# Mutating a nanobody against a UPF0033 domain protein

The target is a UPF0033 domain-containing protein from Sphingomonadaceae, or possibly one domain of it: MVSGVVRIDARGMRCPWPAVRLAKALRGGATSVTVIADDPQAPTELASVATAANAKMEIVLDEVYPTFVVTLR

The starting binder is a 117-residue nanobody: QVQLQESGGGLVQPGGSLRLSCAASGSTSGIYLMGWYRQAPGKQRELVAAIKTGGGTNYADSVKGRFTISRDNAKNTVYLQMNSLKPEDTAVYYCTALDTKRFRYYWGQGTQVTVSS

Here is the predicted structure of the unmutated complex.
């Protein structure tokens, strides 16, 4: 694998599965992960994974789906 | 905490119109993105329309030209004007709101829209 950038479409996926997908991508060496998730608890769980990985999480303001970018520091 | 109150659903004939409303109350200062999802029996939830605080909008391809989303920021209320309704628009419509300061994503209880002869 060459790319450190990963995109995860988790729309329709219930927690904890969006956060599990994010964690696997980070453990797999991704340095920037974009997650689209619309489960009500996804923002909280994604933020927890980002914190545990010492990563920054941001919400993309130009999107109309809930979209989160997690970037390793 | 944010509460979303939907209204305006109902039964309408094909070709008819409905206007949905969703009022957000409570700790609303961080809400940036509001919108509508719908879910028909046996189908996945799908985005219908969304609107940002700055007024940017997006629509599902299936509703473009027929539905219009708008927002009254003073009232923290979002509207969905649905024209030229078709039987395939039948679904429960859910209001949503994303709080970008508190990282909370709120969903309403849903309002039923039925398009039938």
């Amino acid at each position: 694998m060459v790319s450190g950038v990963v995109r995860i479409d988790a729309r329709g996926m219930r927690c904890p599965w969006p956060a599990v997908r994010l964690a696997k991508a980070l453990r797999g060496g991704a340095t920037s992960v974009t997650v689209i998730a619309d489960d009500p608890q996804a923002p909280t769980e994604l933020a927890s994974v980002a914190t545990a990985a010492n990563a920054k999480m941001e919400i993309v303001l130009d999107e109309v789906y809930p979209t989160f970018v997690v970037t390793l520091r | 905490q944010v509460q979303l109150q939907e209204s305006g659903g109902g039964l309408v004939q094909p070709g008819g119109s409905l206007r949905l409303s969703c009022a957000a109350s409570g700790s609303t200062s961080g809400i940036y993105l509001m919108g509508w999802y719908r879910q028909a029996p046996g189908k996945q939830r799908e985005l219908v329309a969304a609107i940002k605080t700055g007024g940017g909008t997006n629509y599902a391809d299936s509703v473009k030209g027929r539905f219009t989303i708008s927002r009254d920021n003073a009232k923290n209320t979002v509207y969905l004007q649905m024209n030229s309704l078709k039987p395939e628009d039948t679904a429960v419509y859910y209001c949503t709101a994303l709080d970008t300061k508190r990282f909370r994503y709120y969903w309403g209880q849903g309002t039923q829209v039925t398009v039938s002869s």

Residues are numbered sequentially along each chain, with no antibody numbering scheme. All structures and binding effects here are computed, and none has been measured.

In the starting model, the binder's CDR3 covers a largely nonpolar target patch formed by Pro40, Pro43, Met57, Ile59 and Pro66. CDR1 and CDR2 meet the target loop bearing Leu61 and Val64, while framework residues Tyr37 and Trp107 hydrogen-bond to the target's Asp38. Each variant is made from the best design so far and compared with it.

## Y32I/L98Y

Y32I/L98Y is predicted to be damaging. Isoleucine cannot make the hydrogen bond that CDR1's Tyr32 offers the backbone of target Leu61, and tyrosine may crowd the spot where CDR3's Leu98 meets target Ile59 and Pro66. The variant has no reliable docked model, so both explanations are tentative.

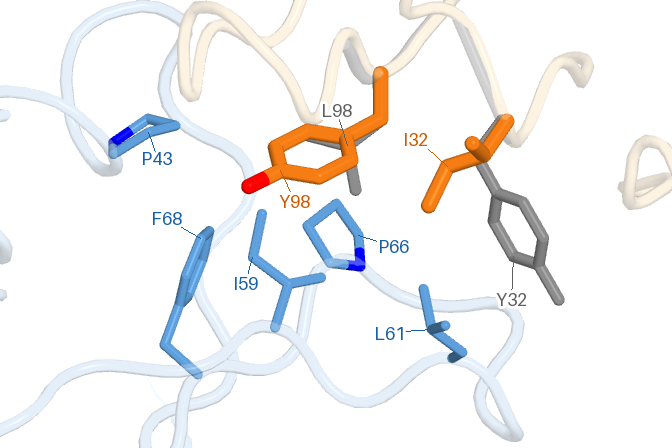
L98Y and Y32I laid onto the earlier pose near target Ile59, Leu61 and Pro66, with old side chains gray, new ones orange and target residues blue. Dashes in these pictures mark polar contacts in a single prediction; the text counts only contacts that most of the models share.

## L33Y/Y105E

With L33Y/Y105E, predicted binding is sharply reduced. CDR1's Leu33 starts against target Val64, and CDR3's Tyr105 against target Asp38, Pro40, Pro43 and Pro66. The new placement is uncertain, but glutamate plausibly suits neither the nonpolar prolines nor the negatively charged aspartate.

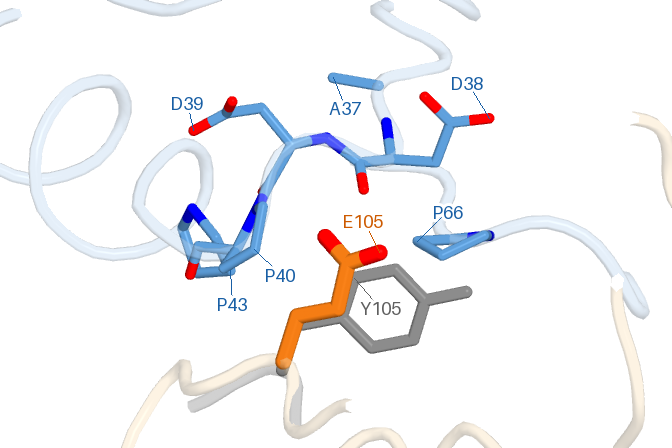
Y105E laid onto the earlier pose beside target Asp38, Pro40 and Pro43.

## F103Y/Y105Q

F103Y/Y105Q is expected to reduce affinity, and the complex cannot be modelled with confidence. In CDR3, it adds a hydroxyl to the ring touching target Met57 and Ile59 and replaces the ring at 105 with an amide. Either polar group may be unwelcome on this greasy surface.

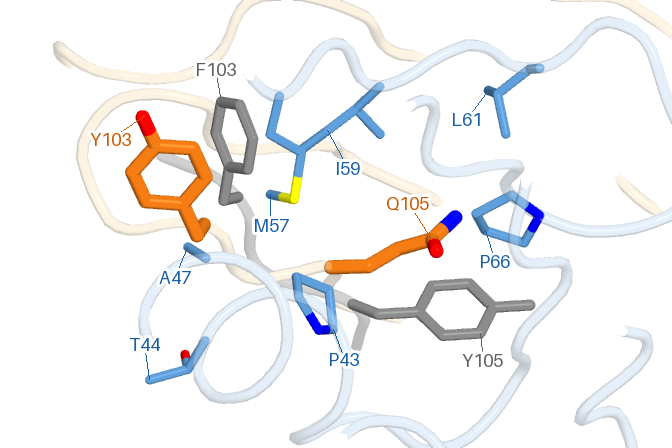
F103Y and Y105Q near target Pro43, Met57 and Ile59.

## Y32F/A50V/K52H

Y32F/A50V/K52H is predicted to be very harmful. Phenylalanine lacks the hydroxyl that bonds to target Leu61, while valine and histidine reshape two CDR2 side chains lying against target Val64. With no dependable pose, the cause stays open.

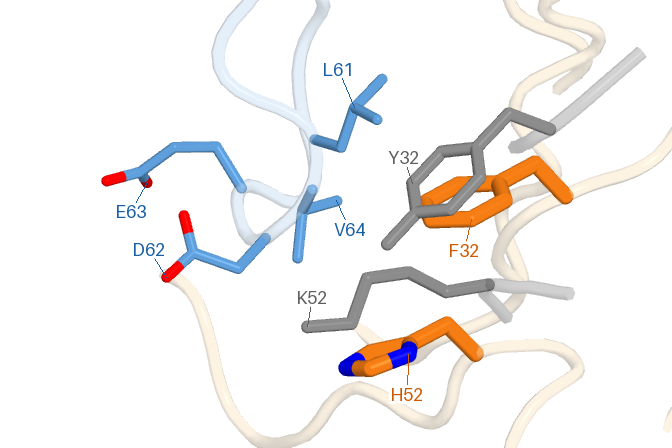
K52H and Y32F beside the target loop from Leu61 to Val64.

## F103H/Y105L

The modelled interface deteriorates with F103H/Y105L. Histidine is a more polar partner for target Met57 and Ile59, and leucine offers the target's prolines less surface than tyrosine does. Poorer nonpolar coverage is a reasonable guess, though the docking is too uncertain to show it.

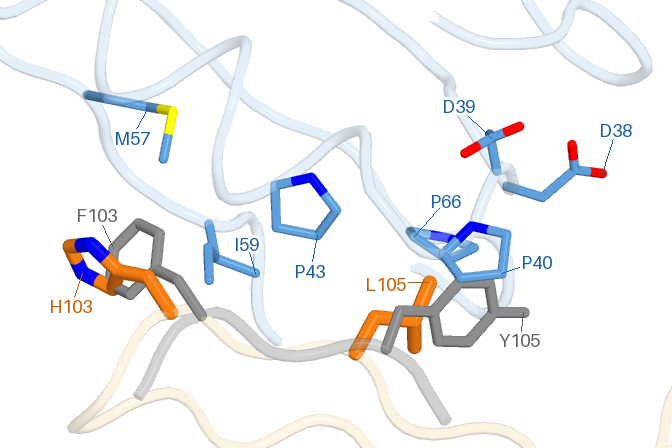
Y105L and F103H near target Pro40, Pro43, Met57 and Ile59.

## Y32A/F103W/Y105W

Y32A/F103W/Y105W is predicted to be highly advantageous and becomes the best design so far. The nanobody settles into a different position, with Ala32 giving up the tyrosine's hold on target Leu61. Trp103 keeps target Met57 and Ile59, adds Pro43, Ala47, Glu58 and Phe68, and hydrogen-bonds through its backbone to target Thr44. Trp105 retains target Asp38, Pro40 and Pro43, leaves Pro66, and reaches Ala37 and Phe68.

Elsewhere, binder Leu33 moves from target Val64 to Leu61, and framework Arg45 bonds to the backbone of target Asp38. Broader aromatic coverage probably helps, but no single mutation can take the credit.

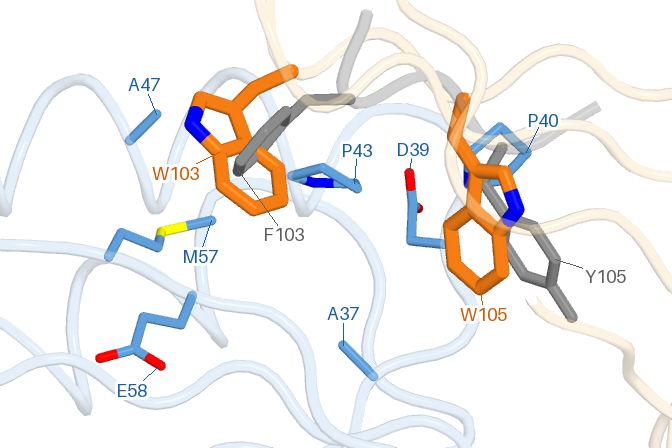
F103W and Y105W among target Ala37, Pro40, Pro43, Ala47 and Met57.

## K52V/W103Y

K52V/W103Y is expected to reduce affinity greatly, and it yields no trustworthy pose. Valine may be too short to replace CDR2's Lys52, which now rests on target Leu61. Tyrosine at 103 again risks burying a hydroxyl near target Met57 and Ile59.

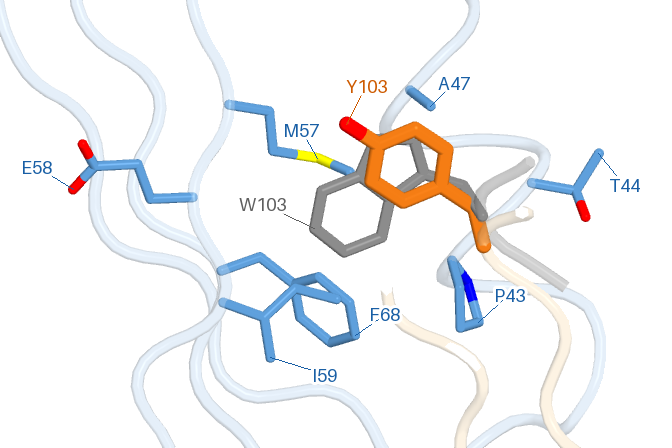
W103Y near target Ala47, Met57, Ile59 and Phe68.

## G56R/L98E

Predicted binding falls steeply with G56R/L98E. CDR2's Gly56 only grazes target Leu61, whereas Leu98 nestles against target Pro43, Ile59 and Phe68. Placing a charge among those nonpolar residues is the likelier problem, although no convincing complex emerges to confirm it.

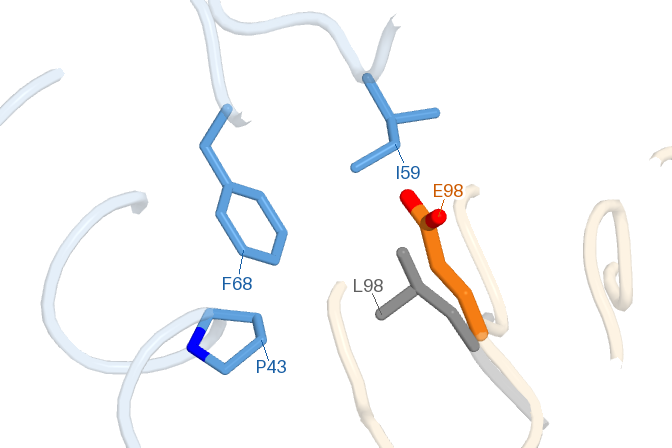
L98E laid onto the earlier pose beside target Pro43, Ile59 and Phe68.

## L98H/W105F

L98H/W105F is predicted to be severely damaging. Histidine brings polarity to Leu98's nonpolar site, and phenylalanine shrinks the ring that stretches from target Ala37 to Phe68. Both could loosen CDR3, but the binding geometry is unresolved.

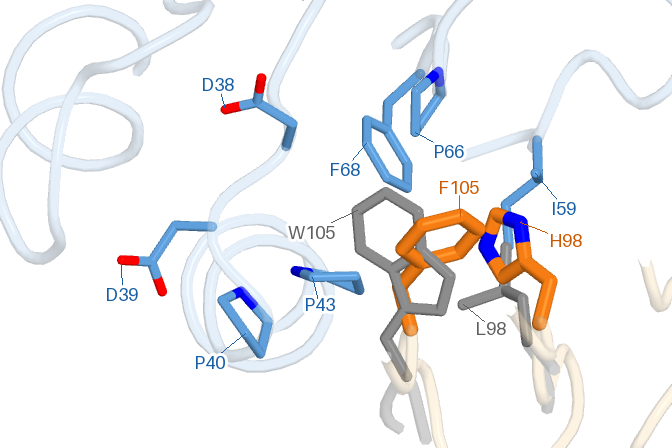
W105F and L98H near target Asp38, Pro43, Ile59 and Phe68.

## K52R/G56D/Y59F

K52R/G56D/Y59F, all in CDR2, is predicted to be tolerated, with no real gain, and is not kept. Arg52 stays on target Leu61 and adds a hydrogen bond to the backbone of target Ile59. Asp56 remains peripheral, while Phe59 and framework Leu47 lose touch with target Val64. The small gains and losses may cancel.

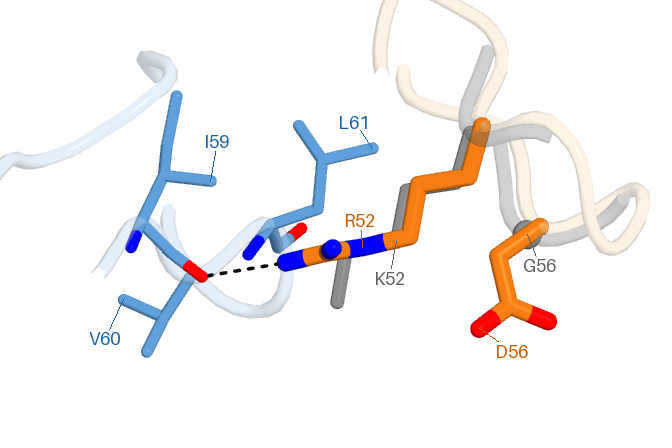
K52R and G56D beside target Ile59, Val60 and Leu61.

## G56L/L98I

G56L/L98I is predicted to be harmful. Leu56 makes fuller contact with target Leu61 than glycine does, but Ile98 keeps only target Ile59, losing Pro43 and Phe68. Binder Arg45 also lets go of target Asp38. Isoleucine is as nonpolar as leucine, so shape may matter at 98 too.

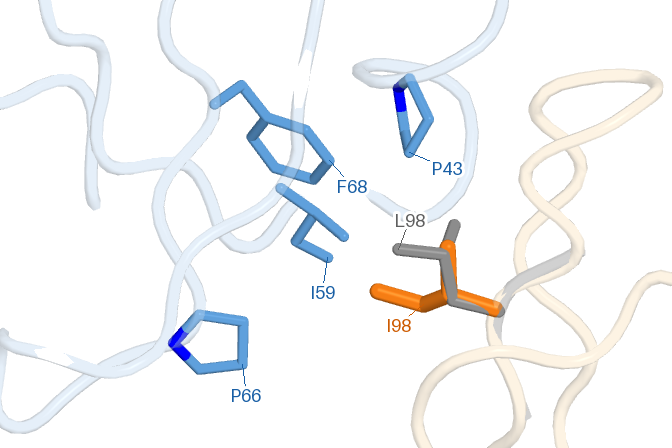
L98I near target Pro43, Ile59, Pro66 and Phe68.

## G56S/W105I

The modelled interface deteriorates badly with G56S/W105I, leaving the nanobody's position in doubt. Serine is a small change at the rim, while isoleucine removes the broad ring covering target Ala37, Asp38, Pro40, Pro43 and Phe68. The lost ring seems the more likely cause.

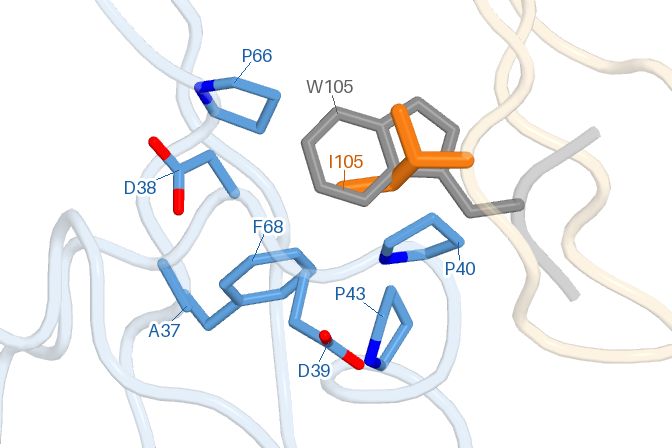
W105I among target Ala37, Asp38, Pro40, Pro43 and Phe68.

## L33Y/W103M/W105I

For L33Y/W103M/W105I, predicted binding is much reduced. Tyr33 keeps target Leu61 but loses Pro66. Met103 preserves the backbone bonding to target Thr44 yet no longer reaches Ala47, Met57, Glu58 or Phe68. Ile105 gains a backbone hydrogen bond with target Pro40 but loses Ala37 and Phe68. Backbone bonds apparently cannot make up for so much uncovered surface.

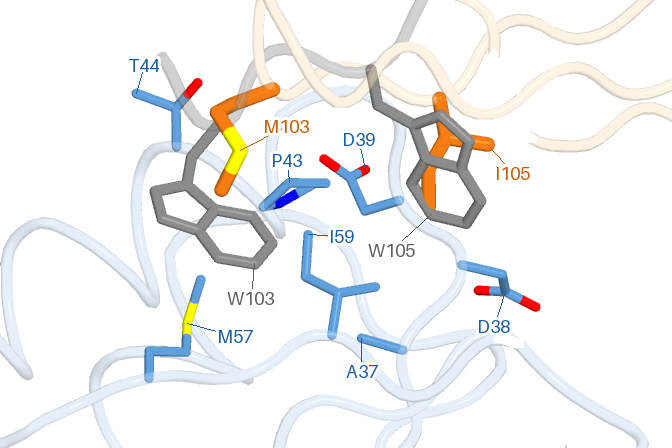
W103M and W105I near target Asp38, Pro43, Thr44 and Ile59.

## K52H/G56S

K52H/G56S is expected to lower affinity. Locally, little changes to explain it: His52 still lies against target Leu61, and Ser56 only brushes it. Farther away, binder Arg45 loses target Asp38 and binder Tyr37 loses target Tyr65, suggesting that the framework sits less well.

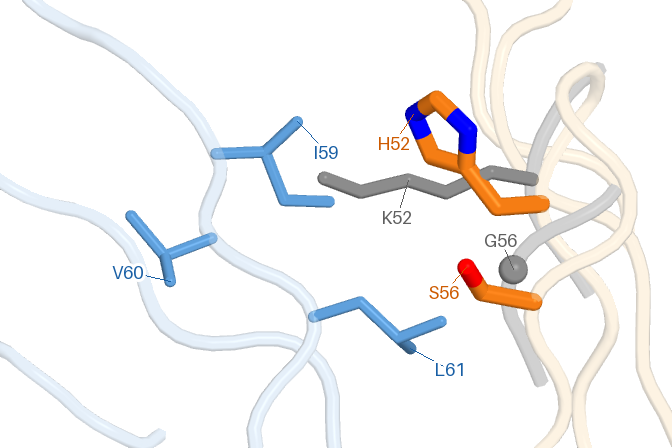
K52H and G56S beside target Ile59, Val60 and Leu61.

## Y59A/T100S

Y59A/T100S is predicted to be damaging. Trimming these side chains removes the faint contacts of CDR2's Tyr59 with target Val64 and CDR3's Thr100 with target Ile59. Such small losses do not readily account for the result.

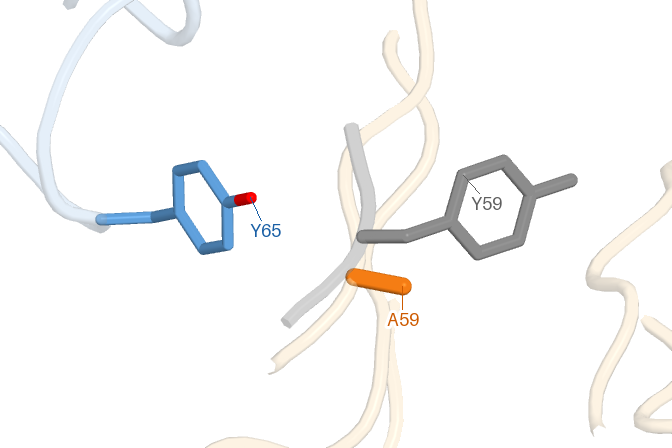
Y59A near target Tyr65.

## T57P/W103F/W105Y

With T57P/W103F/W105Y, the modelled interface deteriorates. CDR2's position 57 stays clear of the target as either residue. Phe103 holds target Pro43, Ala47, Met57 and Ile59 but gives up Glu58 and Phe68, while Tyr105 loses target Ala37 and Phe68. Neither ring now reaches Phe68, which may contribute.

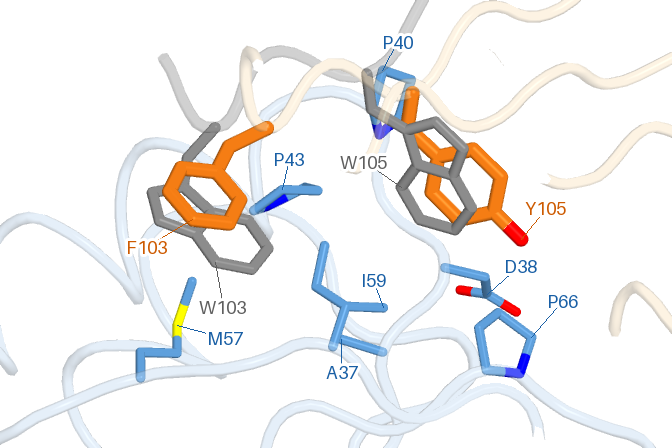
W103F and W105Y near target Asp38, Pro43, Met57 and Ile59.

## N58K/W103F

N58K/W103F is predicted to be helpful and becomes the best design so far. In CDR2, Asn58 hydrogen-bonds to the backbone of target Glu63 and Val64. The longer Lys58 bonds to the backbone of target Asp62 instead and lies along Glu63 and Val64, where a positive charge plausibly suits the acidic loop.

Phe103 makes the same contacts as in the previous variant, while binder Leu98 and Trp105 pick up target Pro66. Phenylalanine therefore appears sufficient at 103 in this setting, with tryptophan still at 105.

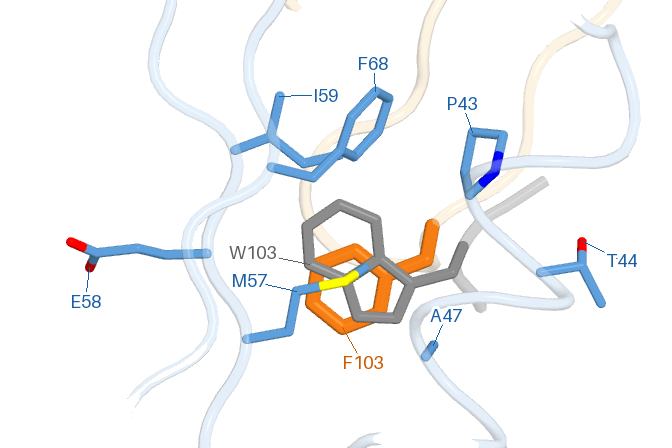
W103F among target Pro43, Ala47, Met57 and Ile59.

## T57P/K58R

T57P/K58R is expected to enhance affinity further and is carried forward. Arg58 stays against target Val64 and exchanges the bond to Asp62 for bonds to the backbone of Leu61 and Glu63, a good use of its forked guanidinium group. Binder Tyr37 regains contact with target Asp38. Pro57 has no lasting contact with the target, so any contribution is probably indirect.

Since both T57P and W103F have now appeared in improved designs, W105Y looks the likeliest liability in T57P/W103F/W105Y.

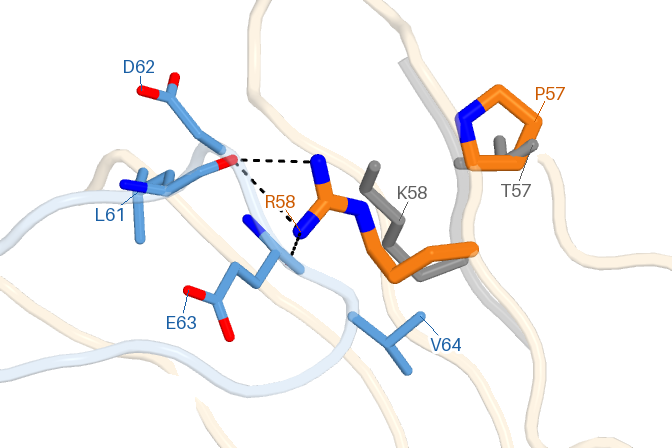
K58R and T57P beside the target loop from Leu61 to Val64.

## L33P/R104K

L33P/R104K is predicted to be strongly damaging. Pro33 keeps target Leu61 but loses Pro66, and binder Tyr37 slips off target Asp38. In CDR3, Arg104 only skims target Pro43 and Thr44, and lysine skims just Thr44. The loss seems large for these changes, so proline may also strain CDR1.

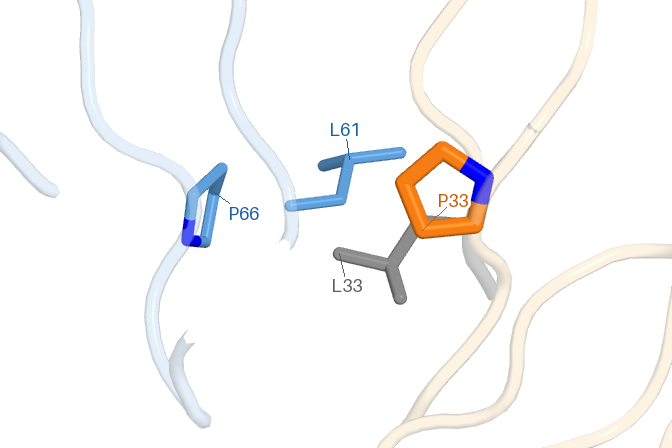
L33P beside target Leu61 and Pro66.

## The resulting design

The best design overall comes from the T57P/K58R step: QVQLQESGGGLVQPGGSLRLSCAASGSTSGIALMGWYRQAPGKQRELVAAIKTGGGPRYADSVKGRFTISRDNAKNTVYLQMNSLKPEDTAVYYCTALDTKRFRWYWGQGTQVTVSS

It differs from the start by Y32A/T57P/N58R/Y105W, with position 103 back at phenylalanine. Its predicted binding is greatly improved, and its interface is modelled with confidence.

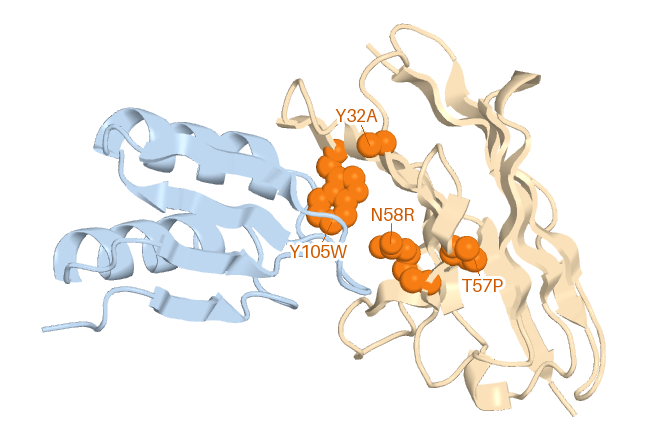
The final complex, with the target pale blue, the binder pale orange and side chains that differ from the start as orange spheres.

## What this target wants from a binder

The predictions favor a nonpolar, aromatic CDR3. Tryptophan at 105 spans target Ala37, Asp38, Pro43, Pro66 and Phe68. Phenylalanine or tryptophan at 103 covers target Pro43, Ala47, Met57 and Ile59, with its backbone bonded to Thr44. Leucine at 98, with Thr100 alongside, completes the cover of target Ile59.

Along the target loop from Leu61 to Pro66, the models prefer leucine at binder position 33, lysine or arginine at 52, and a long, positively charged hydrogen-bond donor at 58, with arginine in the best design. The framework contributes too: Arg45 forms a salt bridge with target Asp38, flanked by Tyr37 and Trp107, while Leu47 holds target Val64 and Tyr65 and Gln44 bonds to the backbone of target Arg11.

The changes to avoid are polar or charged side chains at 98, tyrosine, histidine or methionine at 103, anything smaller than tryptophan at 105, and tyrosine or proline at 33. Every mutation was tried alongside others, so these preferences are inferences from combined predicted effects.